# Substitutions in a minibinder against a NifU family protein

The target is the SUF system FeS assembly protein, NifU family.

Target sequence: MDTSIYREQIIDLYEHPLNYGAVEQPNFTYEEDNPLCGDVIRIDVRLDEQNRVAEVAWSGDGCAISQAAASLLTEEIKGKTLDEIRAFTSEELLALVGVPLSMARVKCALLALKVLKAGAYGIPDPGTMRSHE

Starting minibinder sequence: SRLEREAREAARQVARALREDPAFGAVLLLALNAVRAAAGDPVLFTRRLRSLQRFIRIYRKMMARQ

The two are predicted to dock like this:
């Protein structure tokens, strides 16, 4: 498969991000950082009366891959229910990104999904492990 | 409607791309098929149409550099 269009998509989304900003009165919000590479992603979600995503925004800073993945993910989940968000897979997000990634870059691409799922499940920040592990 | 007109224009651009560059055109065709599969869901339809339009813009930029 020719991946050149997907590489150009990363550049395009870095220059013209989707859903960048914040949501007033979100039903959930979550933020995660990766201090080793400096990536930070925050996601805010407001749900409608049918428990579907009515408004979503993300903010933060990081590499072009993490930024593009945040744009793609937040656009993709519009109108989804909490159950659909919880069922959203790493493979689905990587398919939206569309380029092969090294293991380090996979972590960049998946940061937004980690944040979104943490907010949707109400689980703690990735840096705070449960004491009973 | 406006979204229907935009979708027909996008389909014409996909057909053009398939003739010009079959590999690129195939990527655009997948995105067009995703738009068509969403016809009964206005939120999903609009989201997928915007994605297709973004890929068409990218395709035009890449072709212009050649």
């Amino acid at each position: 498969m020719d991946t050149s269009i997907y590489r150009e998509q990363i550049i395009d989304l870095y220059e013209h991000p989707l859903n960048y900003g914040a949501v007033e009165q979100p039903n959930f919000t979550y933020e995660e950082d990766n201090p080793l590479c400096g990536d930070v992603i925050r996601i805010d979600v407001r749900l409608d009366e049918q428990n579907r995503v009515a408004e979503v925004a993300w903010s933060g800073d990081g590499c072009a891959i993490s930024q593009a993945a945040a744009s793609l993910l937040t656009e993709e989940i519009k109108g989804k229910t909490l159950d659909e968000i919880r069922a959203f897979t790493s493979e689905e997000l990587l398919a939206l990104v569309g380029v092969p990634l090294s293991m380090a870059r996979v972590k960049c691409a998946l940061l937004a999904l980690k944040v979104l799922k943490a907010g949707a499940y109400g689980i703690p920040d990735p840096g705070t492990m449960r004491s009973h592990e | 409607s406006r979204l229907e007109r935009e979708a027909r224009e996008a389909a014409r651009q996909v057909a053009r791309a398939l003739r010009e560059d079959p590999a690129f055109g195939a990527v655009l065709l997948l995105a067009l098929n995703a738009v068509r599969a969403a016809a009964g869901d206005p939120v999903l339809f609009t989201r997928r149409l915007r994605s297709l339009q973004r890929f068409i813009r990218i395709y035009r930029k890449m072709m212009a550099r050649q």

Nothing here is measured in a lab: the structures are computed, and each effect is judged from the predicted interface.

## Step 1: M62Q

Which binds the target more strongly, the M62Q variant or the reference, meaning the best design so far?

The reference, here the starting design, is predicted to bind more strongly. M62, on binder helix 3, rests against target S4, I5 and E8. With glutamine there, the binder cannot be placed reliably on the target. Glutamine has a similar length, so its polar amide is probably a poor replacement for methionine's nonpolar end.

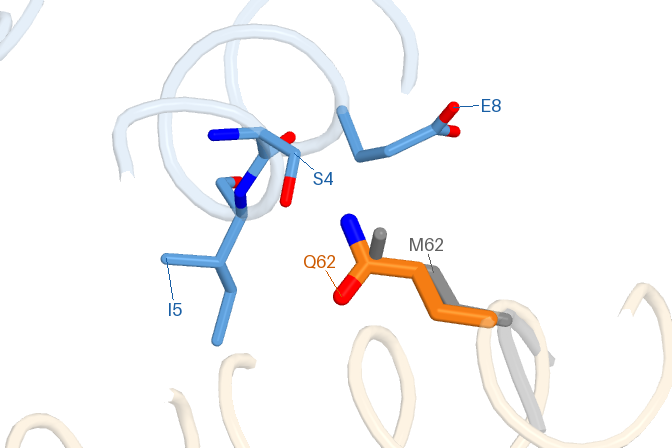
M62Q is overlaid on the reference pose, with the old side chain in gray, the new one in orange and target S4, I5 and E8 in blue. In every panel, a dashed line is a polar contact in that particular model; a bond that most other predictions lack is treated as absent in the text.

## Step 2: R57N

Is it fair to say that the R57N variant outperforms the reference?

No, it underperforms in predicted binding. R57 on binder helix 3 forms a salt bridge with target D12, and the variant has no dependable docking position. Short, neutral asparagine cannot supply that charge pair, which the starting design appears to need.

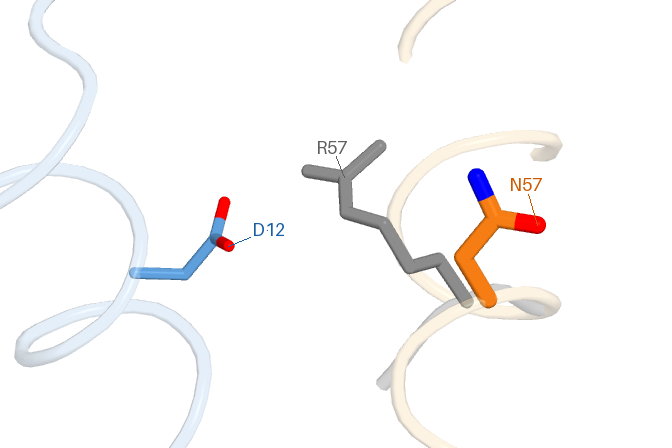
R57N is overlaid on the reference pose beside target D12.

## Step 3: V27I

Could V27I boost the binder's affinity for the target?

No, predicted binding stays about level, and valine is kept. V27 on binder helix 2 lies against target I5 and Y6, whereas isoleucine only grazes I5. Both are compact, branched and hydrophobic, which may be why the exchange is tolerated.

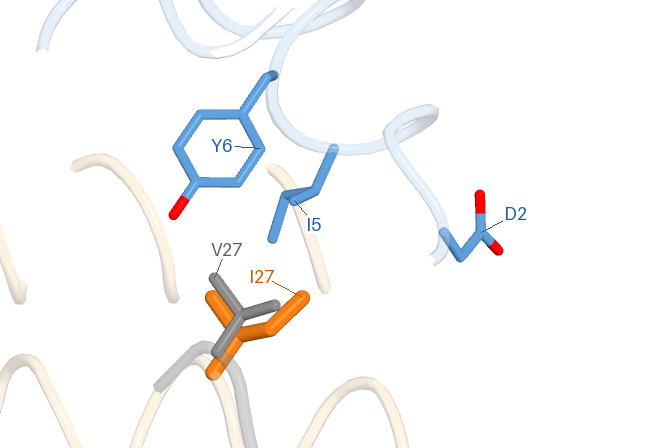
V27I is shown with target D2, I5 and Y6.

## Step 4: F24K

Is the F24K variant a stronger binder?

Yes, it is predicted to be far stronger, and it becomes the reference. At this helix 2 position, phenylalanine and lysine both lean on target I5, so the contacts alone do not explain the gain. Plausibly, lysine's carbon chain preserves the packing while its positive tip suits the nearby acidic target residue D2 better than an aromatic ring does.

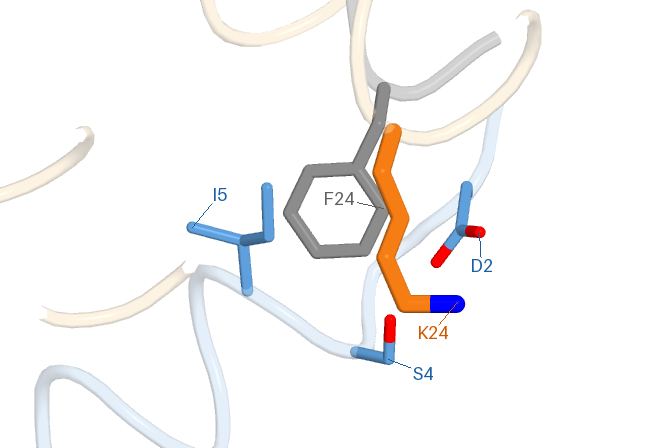
F24K is shown with target D2, S4 and I5.

## Step 5: R57N alongside K24

With K24 now in place, how does R57N rank against the reference?

The two look equivalent in predicted binding, so R57 stays. Asparagine gives up the salt bridge to target D12 and finds no lasting partner, while binder R47 stops packing against target E76. The same substitution hurts in step 2, which suggests that the interface with K24 can absorb a loss that the starting one cannot.

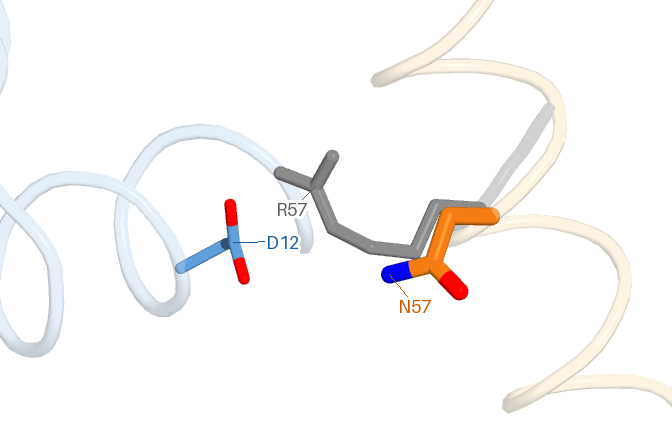
R57N is shown beside target D12.

## Step 6: V27W

Does the V27W variant outperform the reference in binding the target?

No, it is predicted to fall far short. Tryptophan keeps valine's contacts with target I5 and Y6 and also reaches M1, but binder R47 loses its salt bridge to target E76. Since isoleucine is tolerated here, the likely problem is bulk: a large ring may shift the binder enough to disturb contacts elsewhere.

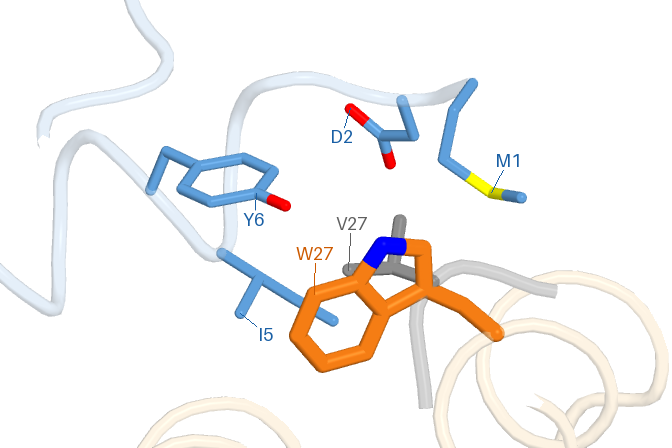
V27W is shown with target M1, D2, I5 and Y6.

## Step 7: R48Y

Could R48Y raise the binder's affinity?

No, it is expected to reduce binding. R48 on binder helix 3 has no persistent target contact in the reference, and tyrosine only brushes target E76. Binder D21 also ends up near target D2, bringing two negative charges together. That repulsion may contribute, as may the removal of a positive charge near E76.

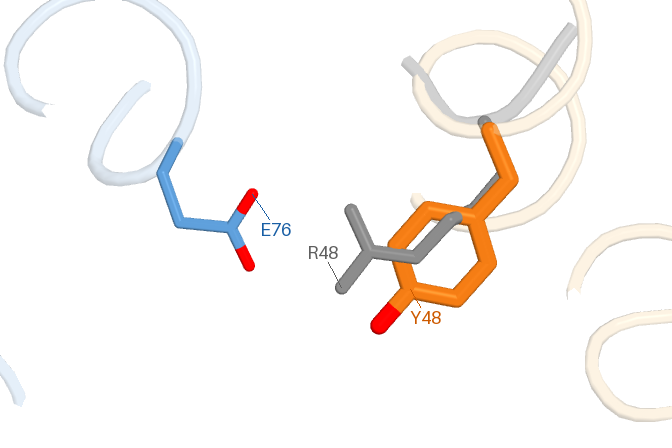
R48Y is shown beside target E76.

## Step 8: K24W

Does K24W make a stronger binder?

No, the variant is predicted to be much weaker. Binder K24 sits against target I5, and with tryptophan no convincing bound arrangement emerges. Both aromatic residues seen here trail lysine by a wide margin, supporting the idea that this spot prefers a flexible, positive side chain.

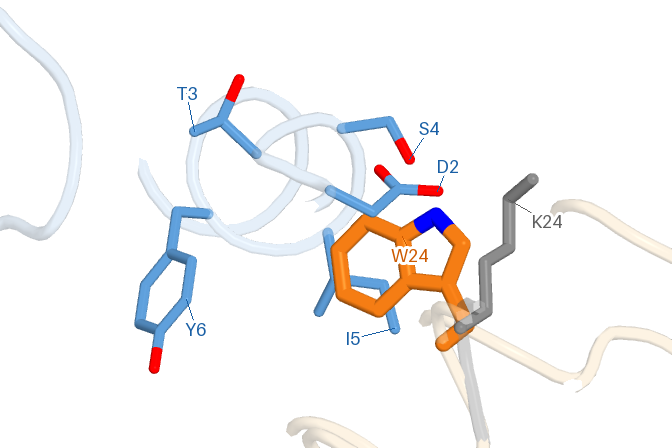
K24W is overlaid on the reference pose with target D2, T3, S4, I5 and Y6.

## Step 9: R48P

Between the R48P variant and the reference, which binds more strongly?

The reference does, by a large predicted margin. Although R48 holds no stable contact with the target, proline leaves the binder's placement uncertain. The cause probably lies in the backbone: proline lacks the amide hydrogen needed for helical hydrogen bonding and may distort helix 3, which carries most of the interface.

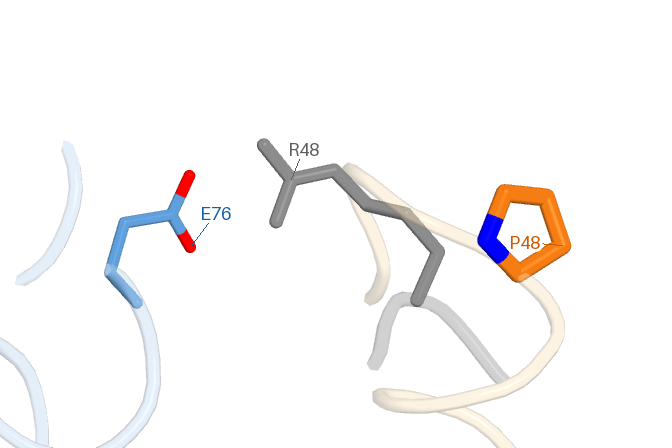
R48P is shown beside target E76.

## Step 10: R54H

Is it accurate to say that the R54H variant outperforms the reference?

No, its modelled binding is weaker. R54 on binder helix 3 forms a hydrogen bond with target Q9 and rests against L13. Histidine keeps the L13 contact but bonds to target D12 instead. The trade appears unequal, perhaps because the shorter, mostly neutral histidine lacks arginine's reach and its attraction to an acidic surface.

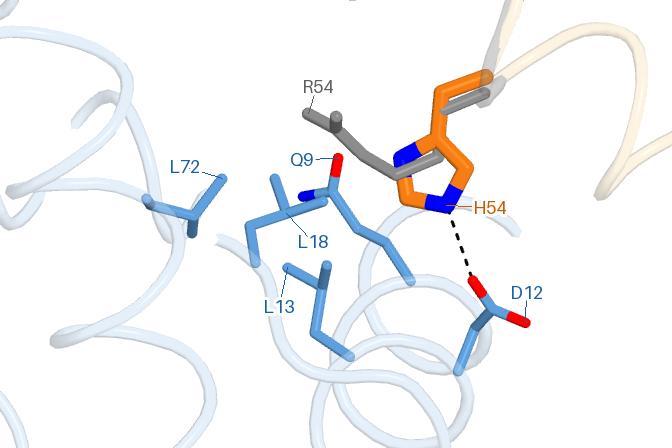
R54H is shown with target Q9, D12, L13, L18 and L72.

## Step 11: I58R

Might I58R strengthen the binder's hold on the target?

No, predicted binding drops sharply. I58 on binder helix 3 nestles among target E8, Q9 and D12, and the arginine variant has no reliable bound position. Acidic neighbours might seem to invite a positive charge, but isoleucine probably fits against their carbon portions, in a space too tight for arginine.

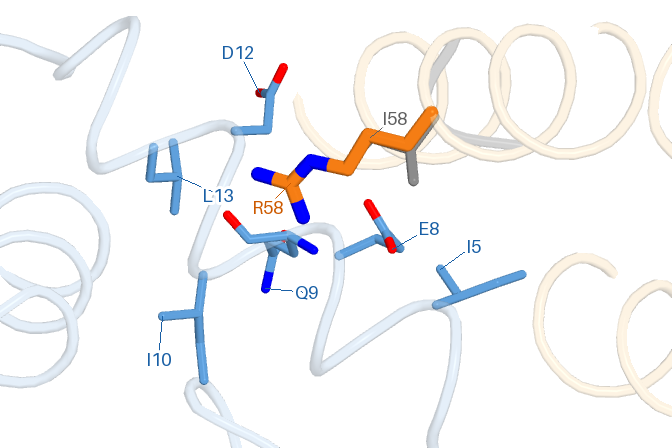
I58R is overlaid on the reference pose with target I5, E8, Q9, I10, D12 and L13.

## Step 12: M62N

Is the M62N variant a tighter binder?

No, it is predicted to be far weaker. Methionine's packing against target S4, I5 and E8 gives way to a complex too uncertain to interpret. Asparagine is polar like glutamine and shorter still, so this result again points to a need for nonpolar reach at binder position 62.

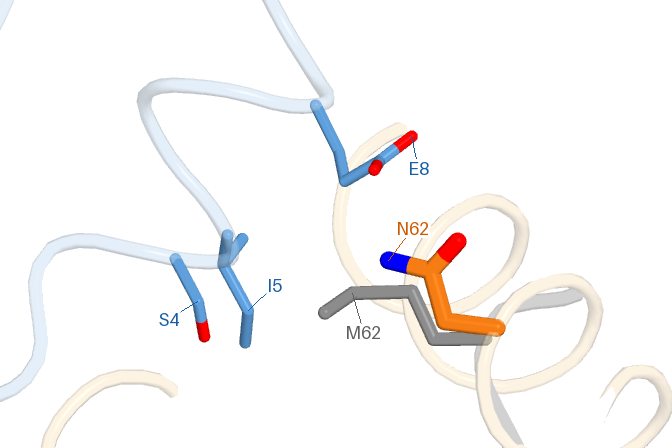
M62N is overlaid on the reference pose with target S4, I5 and E8.

## Step 13: D41N

Which ranks higher in binding, the D41N variant or the reference?

Neither; they are predicted to be about equal, and D41 stays. This binder loop position makes no sustained target contact with either side chain, which probably explains why its charge matters little. The salt bridge from binder R47 to target E76 disappears here too, so its loss alone is unlikely to explain the V27W result.

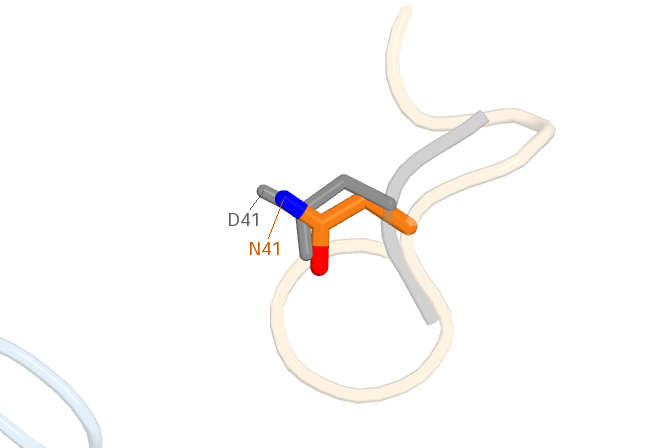
D41N is shown with no target residue close enough to draw.

## Step 14: F55L

Is it true that the F55L variant outperforms the reference?

Yes, it is predicted to bind better, and it becomes the reference, carrying K24 and L55. Leucine on binder helix 3 touches the same target residues as phenylalanine: I5, Y6 and Q9. In addition, binder L28 and Y59 now close against target I5. The smaller hydrophobic side chain may let its neighbours settle more snugly around that residue.

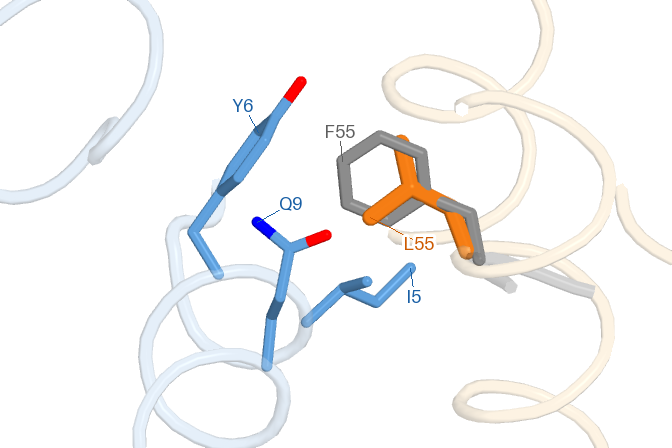
F55L is shown with target I5, Y6 and Q9.

## Step 15: L30Y

Could L30Y improve affinity for the target?

No, computed binding is roughly unchanged, so L30 remains. Leucine and tyrosine at this helix 2 position both touch target M1. That residue sits at the very end of the target chain, where there is probably room for either shape and little to gain from a ring.

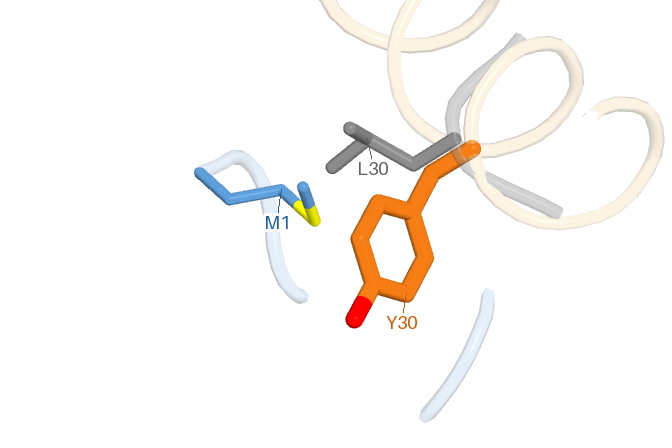
L30Y is shown beside target M1.

## Step 16: M62Y

Does the M62Y variant bind more strongly?

No, it is predicted to be a weaker binder. Methionine lies across target S4, I5 and E8, whereas tyrosine maintains no contact with the target. Taken with the two amide substitutions, this suggests that position 62 needs flexibility as well as nonpolar character, and that a rigid ring cannot follow methionine's path.

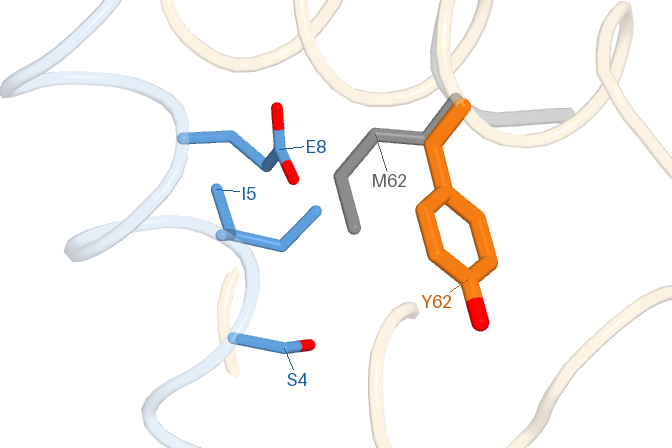
M62Y is shown with target S4, I5 and E8.

## Step 17: A31H

How does the A31H variant rank against the reference in binding?

The variant is stronger in the prediction and becomes the reference, adding H31 to K24 and L55. Alanine on binder helix 2 has no regular target partner, but histidine reaches target Y6 and forms a hydrogen bond. Binder R47 also gains a hydrogen bond to the backbone of target E75, while binder L55 loses contact with Y6. The new polar bonds seem to outweigh the lost packing.

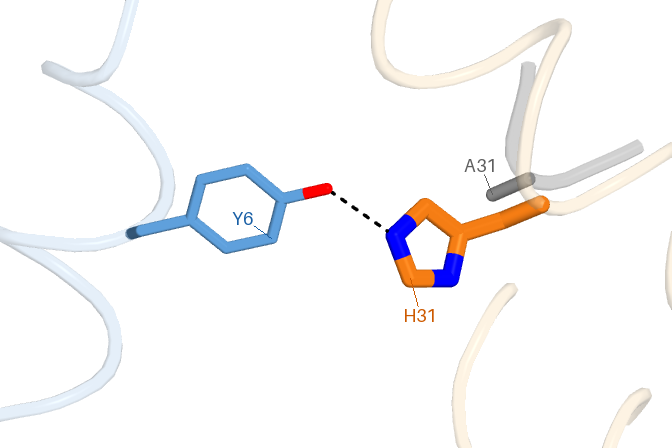
A31H is shown beside target Y6.

## Step 18: A23H

Is it fair to say that the A23H variant binds better than the reference?

No, predicted performance is on par, and A23 is kept. Histidine on helix 2 rests against target D2 just as alanine does, without adding a hydrogen bond. Binder V27 loses its contact with D2, and binder D21 comes close to that like charge. These shifts may offset any benefit from the larger side chain.

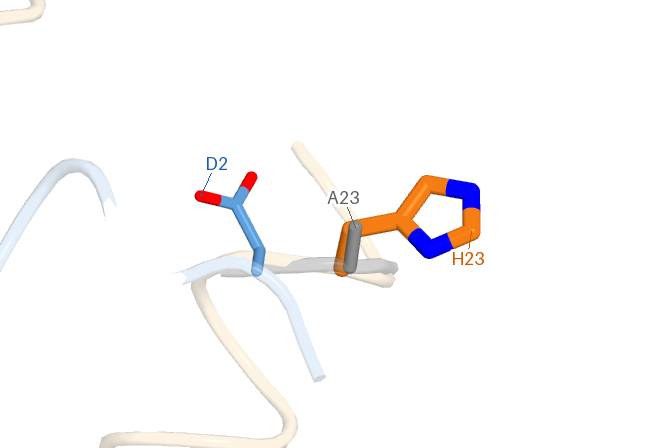
A23H is shown beside target D2.

## Step 19: L55S

Could L55S increase the binder's affinity?

No, it is expected to lower it, so L55 stays. Leucine fits against target I5 and Q9, which the small, polar serine only skims. With phenylalanine also ranking below leucine, position 55 appears to suit a hydrophobic side chain of intermediate size.

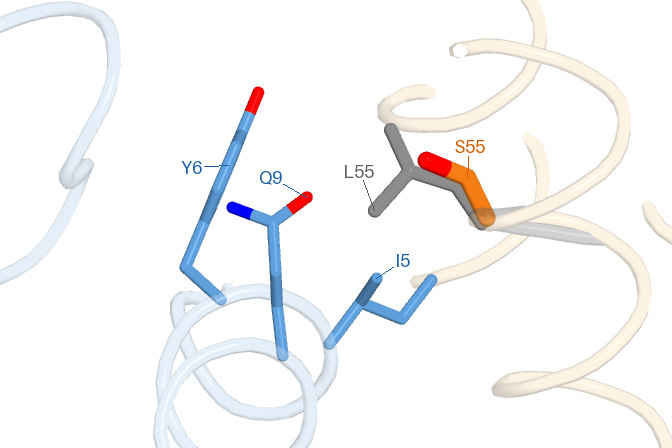
L55S is shown with target I5, Y6 and Q9.

## The resulting design

The best design in the series carries F24K, A31H and F55L. It is predicted to bind far better than the starting design, and its interface is modelled with confidence.

Final sequence: SRLEREAREAARQVARALREDPAKGAVLLLHLNAVRAAAGDPVLFTRRLRSLQRLIRIYRKMMARQ

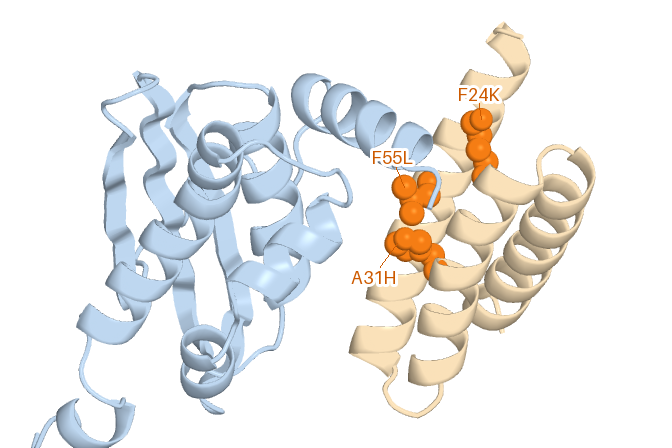
The whole final complex shows the target in pale blue and the binder in pale orange, with the side chains from F24K, A31H and F55L as orange spheres.

## What this target wants from a binder

The predictions favor a binder that surrounds target I5, using K24, V27 and L28 from helix 2 and L55, Y59 and M62 from helix 3. Fit seems to matter more than size. The preferred side chains are valine or isoleucine at 27, a medium hydrophobic residue at 55 and flexible methionine at 62, with isoleucine at 58 lying against target E8, Q9 and D12.

Around that core, they favor positive charges and hydrogen bonds. In the final model, binder K24 pairs with target D2, R48 with E76, R57 with D12 and R65 with E8, although R57 is replaceable once K24 is present. Binder H31 bonds to target Y6, R54 to Q9, and R47 to the backbone of E75, E76 and K78.

The predictions disfavor aromatic rings at binder positions 24, 55 and 62, tryptophan at 27, tyrosine or proline at 48, and histidine at 54. They also argue against putting serine at 55, arginine at 58 or an amide at 62, where nonpolar packing appears to carry the interface. The substitutions tried at 23, 30 and 41 make little predicted difference.